# Mutations in a minibinder against the YppF-like protein

The target was the YppF-like protein from Bacilli.

Target sequence: MHIHDLVDTFISERHYSPDTINNLLDYYQQKYITGKIEPNDYRNIFAYLHKQGATSAYETQQYYQKSY

Starting binder sequence: SALEEVYMILHFVNRLARLVRRKGRDGSVSRRELRKYLRIARRGFEDHLEEAREIARTSSDPETREAARRLIEVIEEILAEVEAAL

A model of the two together, with the target as the first chain:
Amino acid sequence: MHIHDLVDTFISERHYSPDTINNLLDYYQQKYITGKIEPNDYRNIFAYLHKQGATSAYETQQYYQKSY
Amino acid sequence: SALEEVYMILHFVNRLARLVRRKGRDGSVSRRELRKYLRIARRGFEDHLEEAREIARTSSDPETREAARRLIEVIEEILAEVEAAL
């Protein structure tokens, strides 16, 4: 799975570029909740994007640990 | 690791809950459409609840078991909210 493919799909439908990993997560989540992608495909996309965001947002993840 | 999986599940369920709460608040979809979205979301929450329960039962790491127990509580609260909205 390549970030380029996920971004290209977003642009082809929305006609603008995503600014952040969260923009991509929101887009694919919307497709999931409206039944436009298979649940397993969404899970794989989510896991991939989560990992990409986690690499660059490590401080945010440590904050979530404190919340519980 | 299993602890990383717990954090990924927490991220997944929090984002999905946020989306369905927003759809319920802003009136952008009909009640029939909202119920359709809630049923799809419920399936995702239920699948991850089972995963969280398995981690809480089987992990050898106390930190991971505690995190999984807290995740179960989060998902159960979300599911109660979803059932009330259906």

All structures and effects on binding described here were predicted by computation, not measured in a laboratory.

## The region around target Q29 to T34

The first variant altered the binder by A to R at position 17 and L to E at position 19, both in helix 1. A17 had no stable contact with the target, whereas L19 lay against target Q29 and I33. The predicted grip was greatly loosened, and the starting design remained the current lead. No reliable bound structure emerged. A carboxylate would probably suit the nonpolar target I33 poorly, although the new arginine may also have contributed.

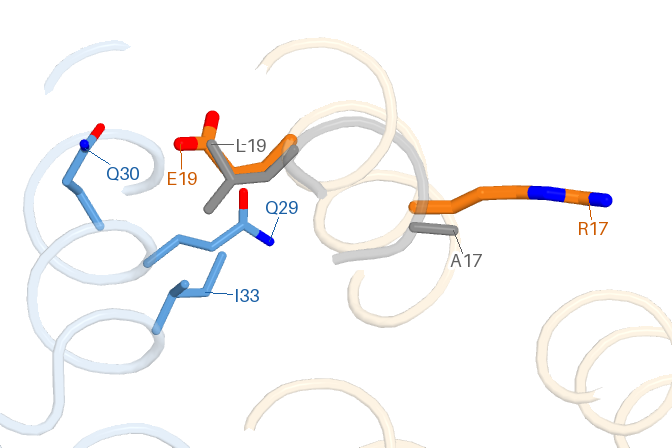
L to E at position 19 and A to R at position 17 are shown with target Q29, Q30 and I33, with old side chains gray, new ones orange and target residues blue. These views use one predicted model apiece and draw its polar contacts as dashes; the text goes by what most predictions agree on, which may be fewer bonds.

In helix 2, K to R at position 36 was paired with H to Q at position 48. K36 had no lasting partner, and H48 only grazed target R43. The pair was predicted to be favorable for binding, and this variant became the current lead. Binder R36 formed a hydrogen bond to the backbone of target T34, while Q48 still grazed R43. The long reach and hydrogen bond donors of arginine offered a plausible explanation, but neither mutation was tested alone.

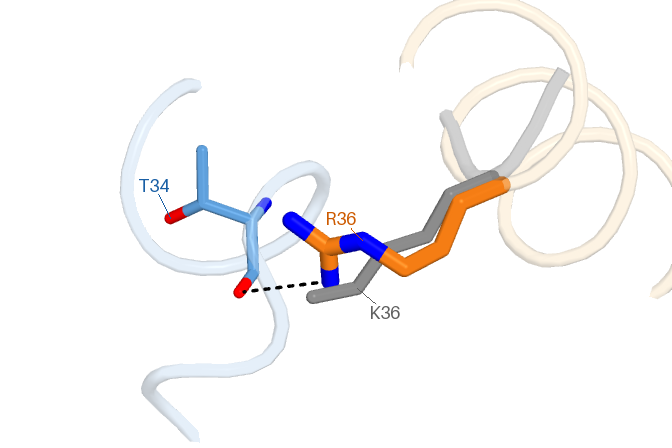
K to R at position 36 is shown beside target T34.

## The helical face bearing target Y42, F46 and H50

The next variant carried F to Y at position 12 and K to Y at position 23, both in helix 1. F12 rested against target Y42 and F46, and K23 brushed target Q30. This binder was predicted to engage the target about as tightly as the current lead, so neither mutation was kept. Binder Y12 retained the aromatic contacts and reached target R43, and Y23 formed a hydrogen bond to target Q30. Added contacts thus did not guarantee a predicted gain.

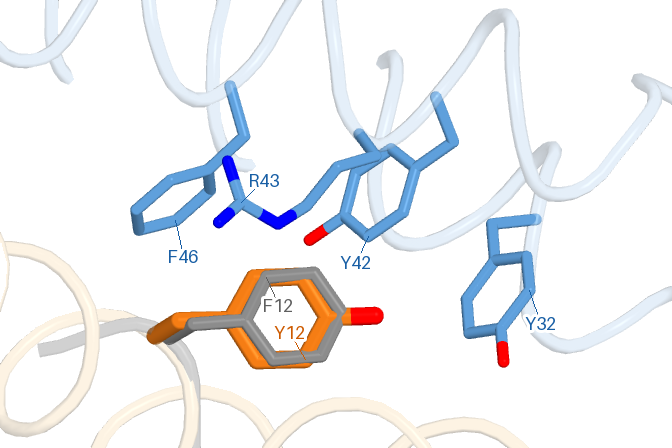
F to Y at position 12 is shown among target Y32, Y42, R43 and F46.

F to R at position 12 was then combined with E to Q at position 51. In the current lead, F12 touched target Y42 and F46, and E51 in helix 2 formed a salt bridge with target R43. For this variant, the interface was predicted to bind far worse, and the lead was unchanged. The binder could not be placed with confidence. Losing an aromatic ring, bringing positive charge near target R43 and neutralizing the salt bridge could each have played a part.

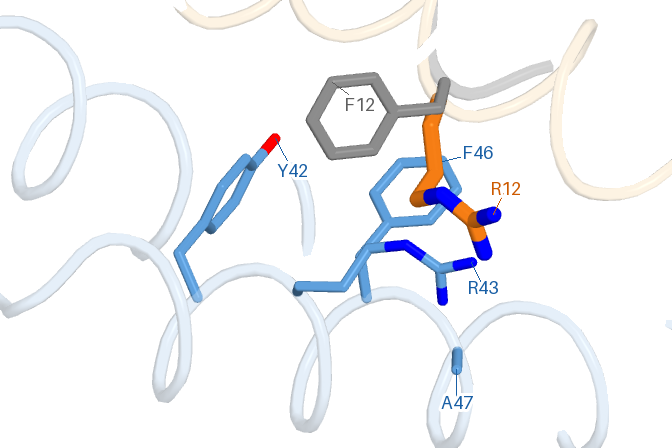
F to R at position 12 is overlaid on the earlier design's pose, with target Y42, R43, F46 and A47.

Another variant combined H to R at position 11 with Y to I at position 37. H11 in helix 1 lay against target F46 and H50 and hydrogen bonded to the latter, while Y37 in helix 2 covered target I33 and T34. When both mutations were introduced, the predicted verdict for binding was severe impairment, and they were discarded. The model gave no dependable complex. Both mutations removed a flat ring from a packed surface, and either loss might have been responsible.

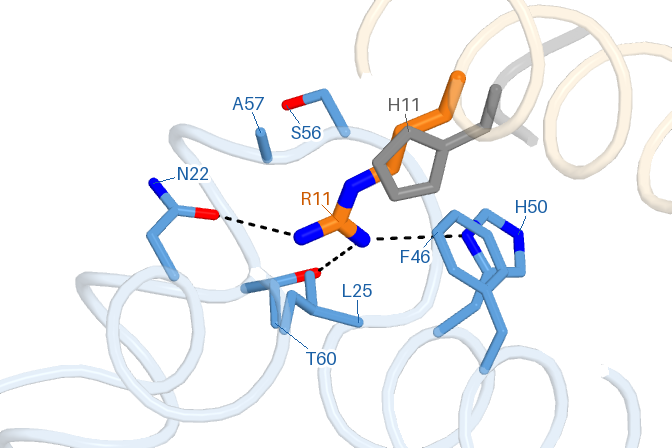
H to R at position 11 is shown with target residues including L25, F46 and H50.

## The contacts at target Y32 and A47

I to F at position 40 was tested alone. I40 in helix 2 nestled against target Y32 and I33, and its backbone formed a hydrogen bond to Y32. With phenylalanine introduced, the predicted affinity fell sharply, so isoleucine stayed. The bound arrangement became uncertain. Because both residues are hydrophobic, the likely difficulty was shape, with the larger, rigid ring fitting poorly where the branched side chain had been.

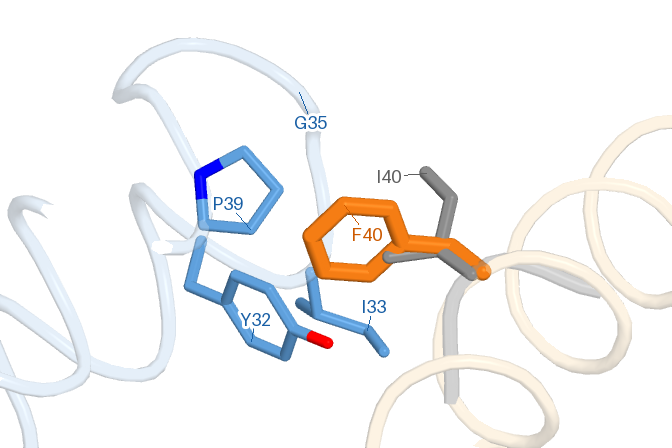
I to F at position 40 is overlaid on the earlier design's pose, with target Y32, I33, G35 and P39.

The binder was next altered by M to E at position 8, in helix 1, where methionine touched target F46, A47 and H50. Its predicted grip was loosened, and the current lead was retained. No trustworthy complex was obtained. Methionine can mold itself to a largely nonpolar surface, whereas glutamate would probably have had to shed water there for little return.

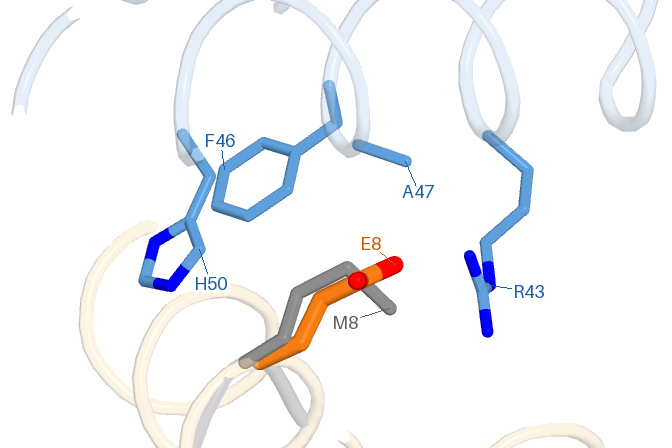
M to E at position 8 is overlaid on the earlier design's pose, with target R43, F46, A47 and H50.

Y to S at position 37 and I to V at position 40 were made together. Y37 contacted target I33 and T34, and I40 contacted target Y32 and I33. The combination was predicted to be strongly unfavorable for binding and was dropped. The model did not settle on a binding mode. Both replacements were smaller, which suggested that target I33 was left poorly covered, although their separate effects were unknown.

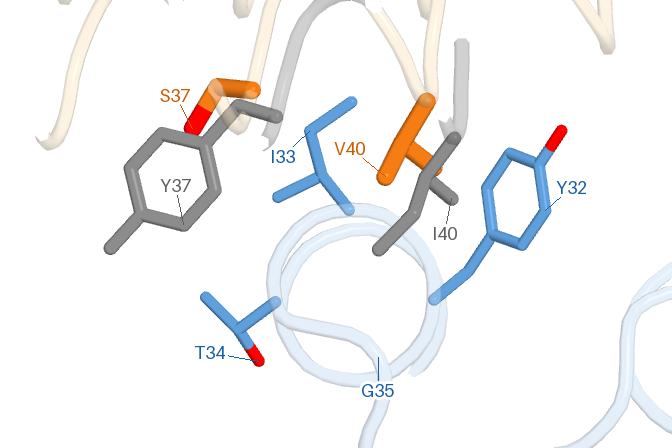
I to V at position 40 and Y to S at position 37 are shown with target Y32, I33, T34 and G35.

## The binding face of helix 1

R to Y at position 15 changed a residue with many partners. R15 formed a salt bridge with target D26, hydrogen bonded to the side chain and backbone of target N22, and leaned on target L25 and F46. Its own backbone hydrogen bonded to target Q29. The binder bearing tyrosine was predicted to engage the target far less tightly than the current lead and was set aside. Its contacts could not be assigned, but a neutral ring presumably could not replace the charge and hydrogen bonding of arginine.

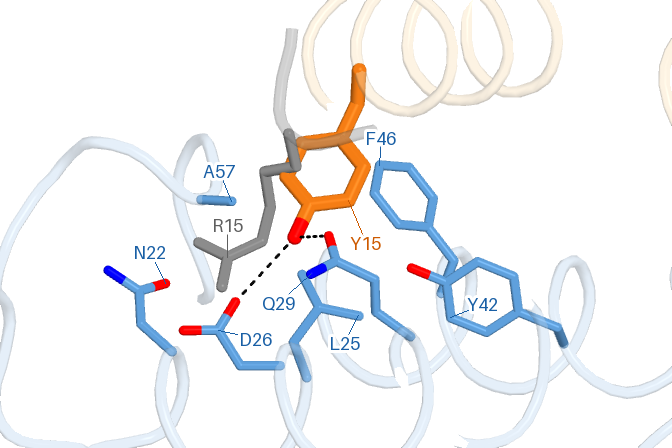
R to Y at position 15 is shown with target residues including N22, L25, D26, Q29 and F46.

H to Y at position 11 replaced the ring that touched target F46 and hydrogen bonded to target H50. For this variant, the interface was predicted to bind far worse, and histidine was kept. No reliable placement was found. An aromatic ring was evidently not enough, and the site appeared to depend on the compact size or hydrogen bonding geometry of histidine.

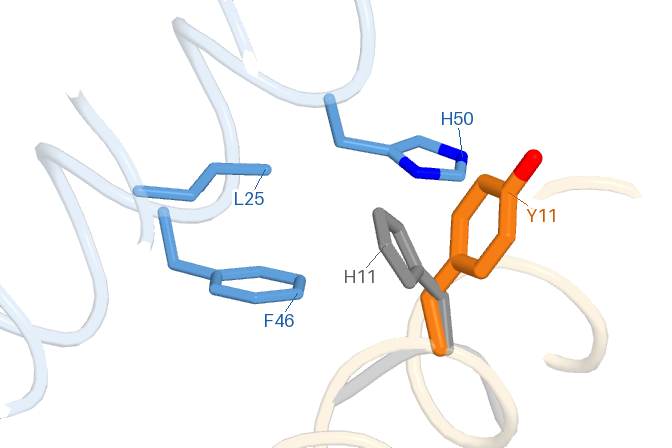
H to Y at position 11 is overlaid on the earlier design's pose, with target L25, F46 and H50.

R to Q at position 15 was accompanied by A to T at position 41. R15 held the polar network around target N22 and D26, while A41 in helix 2 only skimmed target I33. The computed verdict for binding was severe impairment, and neither mutation was carried forward. The complex was poorly defined. Glutamine can form hydrogen bonds but, like tyrosine, lacks a positive charge, so loss of the salt bridge was a likely cause. An effect of the threonine could not be excluded.

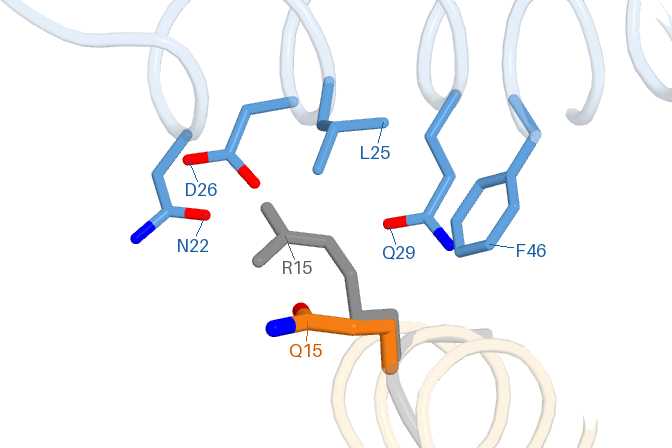
R to Q at position 15 is overlaid on the earlier design's pose, with target N22, L25, D26, Q29 and F46.

M to F at position 8 was paired with Y to I at position 37. M8 lay across target F46, A47 and H50, and Y37 across target I33 and T34. With these mutations introduced, the predicted affinity fell steeply, and the current lead stood. No credible bound structure remained. Nonpolar character alone seemed insufficient, but isoleucine at position 37 had appeared in an earlier unfavorable variant, so the phenylalanine could not be judged separately.

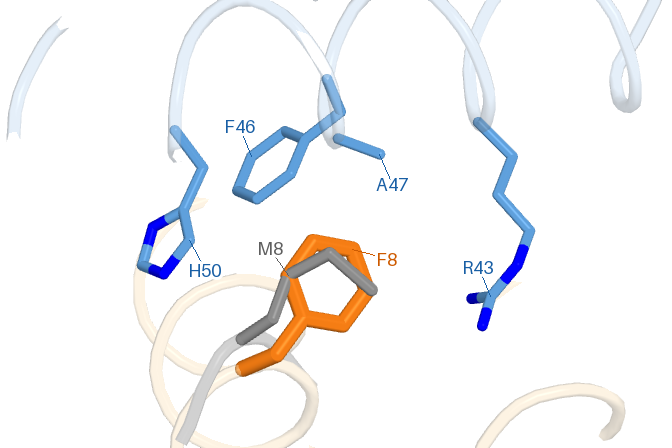
M to F at position 8 is shown with target R43, F46, A47 and H50.

The binder was then altered by L to H at position 16, where leucine rested on target Y32 in the current lead. Its modelled grip was greatly loosened, and the mutation was rejected. The prediction left the binder's position unresolved. A polar, flat imidazole was probably a poor substitute for leucine in this hydrophobic contact.

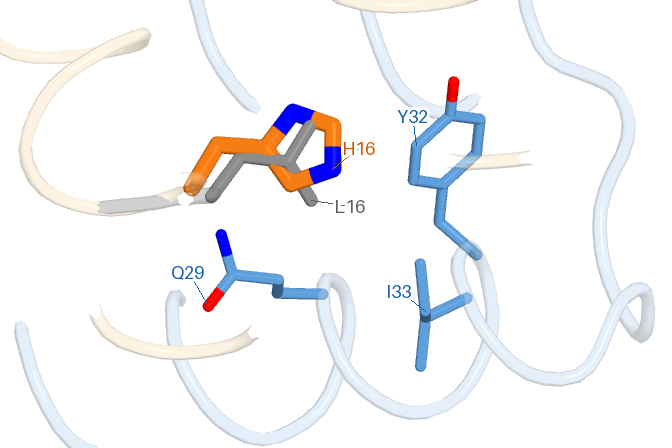
L to H at position 16 is overlaid on the earlier design's pose, with target Q29, Y32 and I33.

F to W at position 12 was combined with L to Y at position 34. F12 touched target Y42 and F46, while binder L34 in helix 2 had no stable target contact. The pair was predicted to be favorable for binding, and the variant became the current lead. Binder W12 kept the old partners and extended to target Y32, whereas Y34 still lacked a steady partner. Elsewhere, binder R15 gained packing against target Q29, and I40 lost its backbone hydrogen bond to target Y32. The broad indole plausibly covered the aromatic patch more fully, although no variant separated the two mutations.

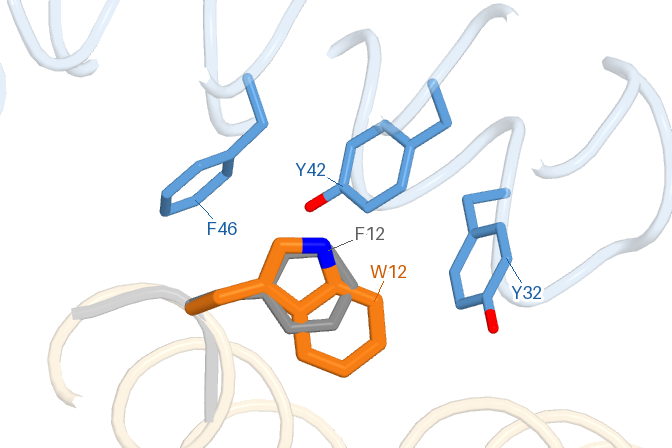
F to W at position 12 is shown with target Y32, Y42 and F46, with the old binder overlaid on the new pose.

## The region around target Q30 to I33 and the target's C-terminal segment

K to L at position 23 replaced the helix 1 lysine that lightly touched target Q30. The binder bearing leucine was predicted to engage the target far more tightly than the current lead, and it took over that role. Binder L23 made no persistent target contact, so the contacts did not explain the gain. Leucine may have stabilized the helix. Charge removal alone seemed a weaker explanation, since the earlier variant with tyrosine here and at position 12 had shown no gain.

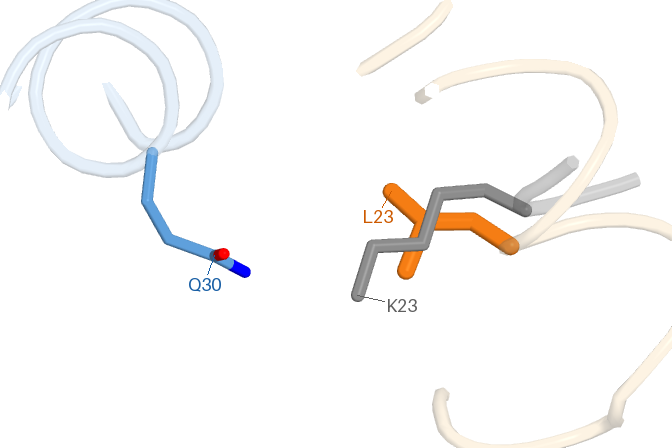
K to L at position 23 is shown with target Q30.

I to G at position 40 was made with R to K at position 70. I40 sat against target Y32 and I33, and R70 in helix 3 lay against target Y63. For this variant, the interface was predicted to bind far worse, and the lead was unchanged. No dependable complex was found. Glycine removes the side chain and tends to weaken helices, an explanation consistent with the other results at position 40, though the lysine may also have mattered.

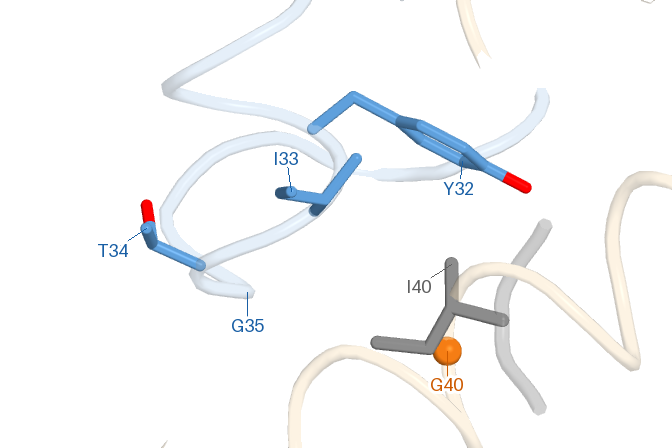
I to G at position 40 is shown with target Y32, I33, T34 and G35.

R to S at position 18 changed a helix 1 residue with no lasting target contact. The predicted verdict for binding was essentially no change, and the current lead kept its arginine. Serine also found no steady partner, which suggested that this side chain contributed little to the interface.

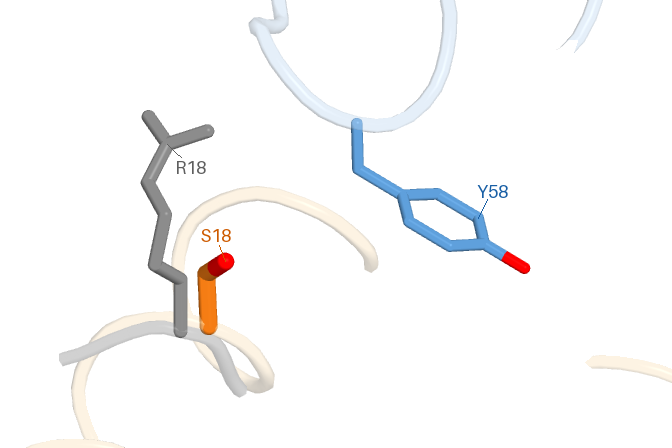
R to S at position 18 is shown with target Y58.

## The interface as a whole

The best design carried F to W at position 12, K to L at position 23, L to Y at position 34, K to R at position 36 and H to Q at position 48. Its interface was modelled with confidence, and it was predicted to bind far better than the starting design.

Final binder sequence: SALEEVYMILHWVNRLARLVRRLGRDGSVSRREYRRYLRIARRGFEDQLEEAREIARTSSDPETREAARRLIEVIEEILAEVEAAL

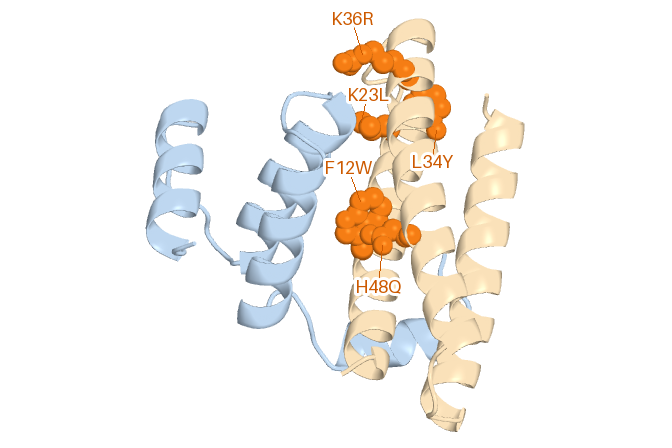
The final complex is shown with the target pale blue, the binder pale orange and the side chains that differ from the start as orange spheres.

The predictions favored a binder whose first helix combined close packing with a polar anchor. Arginine at position 15 supplied that anchor at target N22 and D26, and histidine at position 11 suited target F46 and H50. Position 12 favored an aromatic ring, with tryptophan spanning target Y32, Y42 and F46 in the best design, and flexible, nonpolar methionine served at position 8. Around target Y32 and I33, the favored binder residues were L16, L19, Y37 and I40, although L19 and Y37 were never mutated alone.

At the edges, binder R36 reached the backbone of target T34, E51 paired with target R43, and L10, A67 and R70 met target Y63. Leucine at position 23 was strongly favored despite lacking a steady contact. The predictions argued against charged or strongly polar replacements at binder positions 8, 12, 16 and 19, against replacing H11 or R15, and against either enlarging or shrinking I40.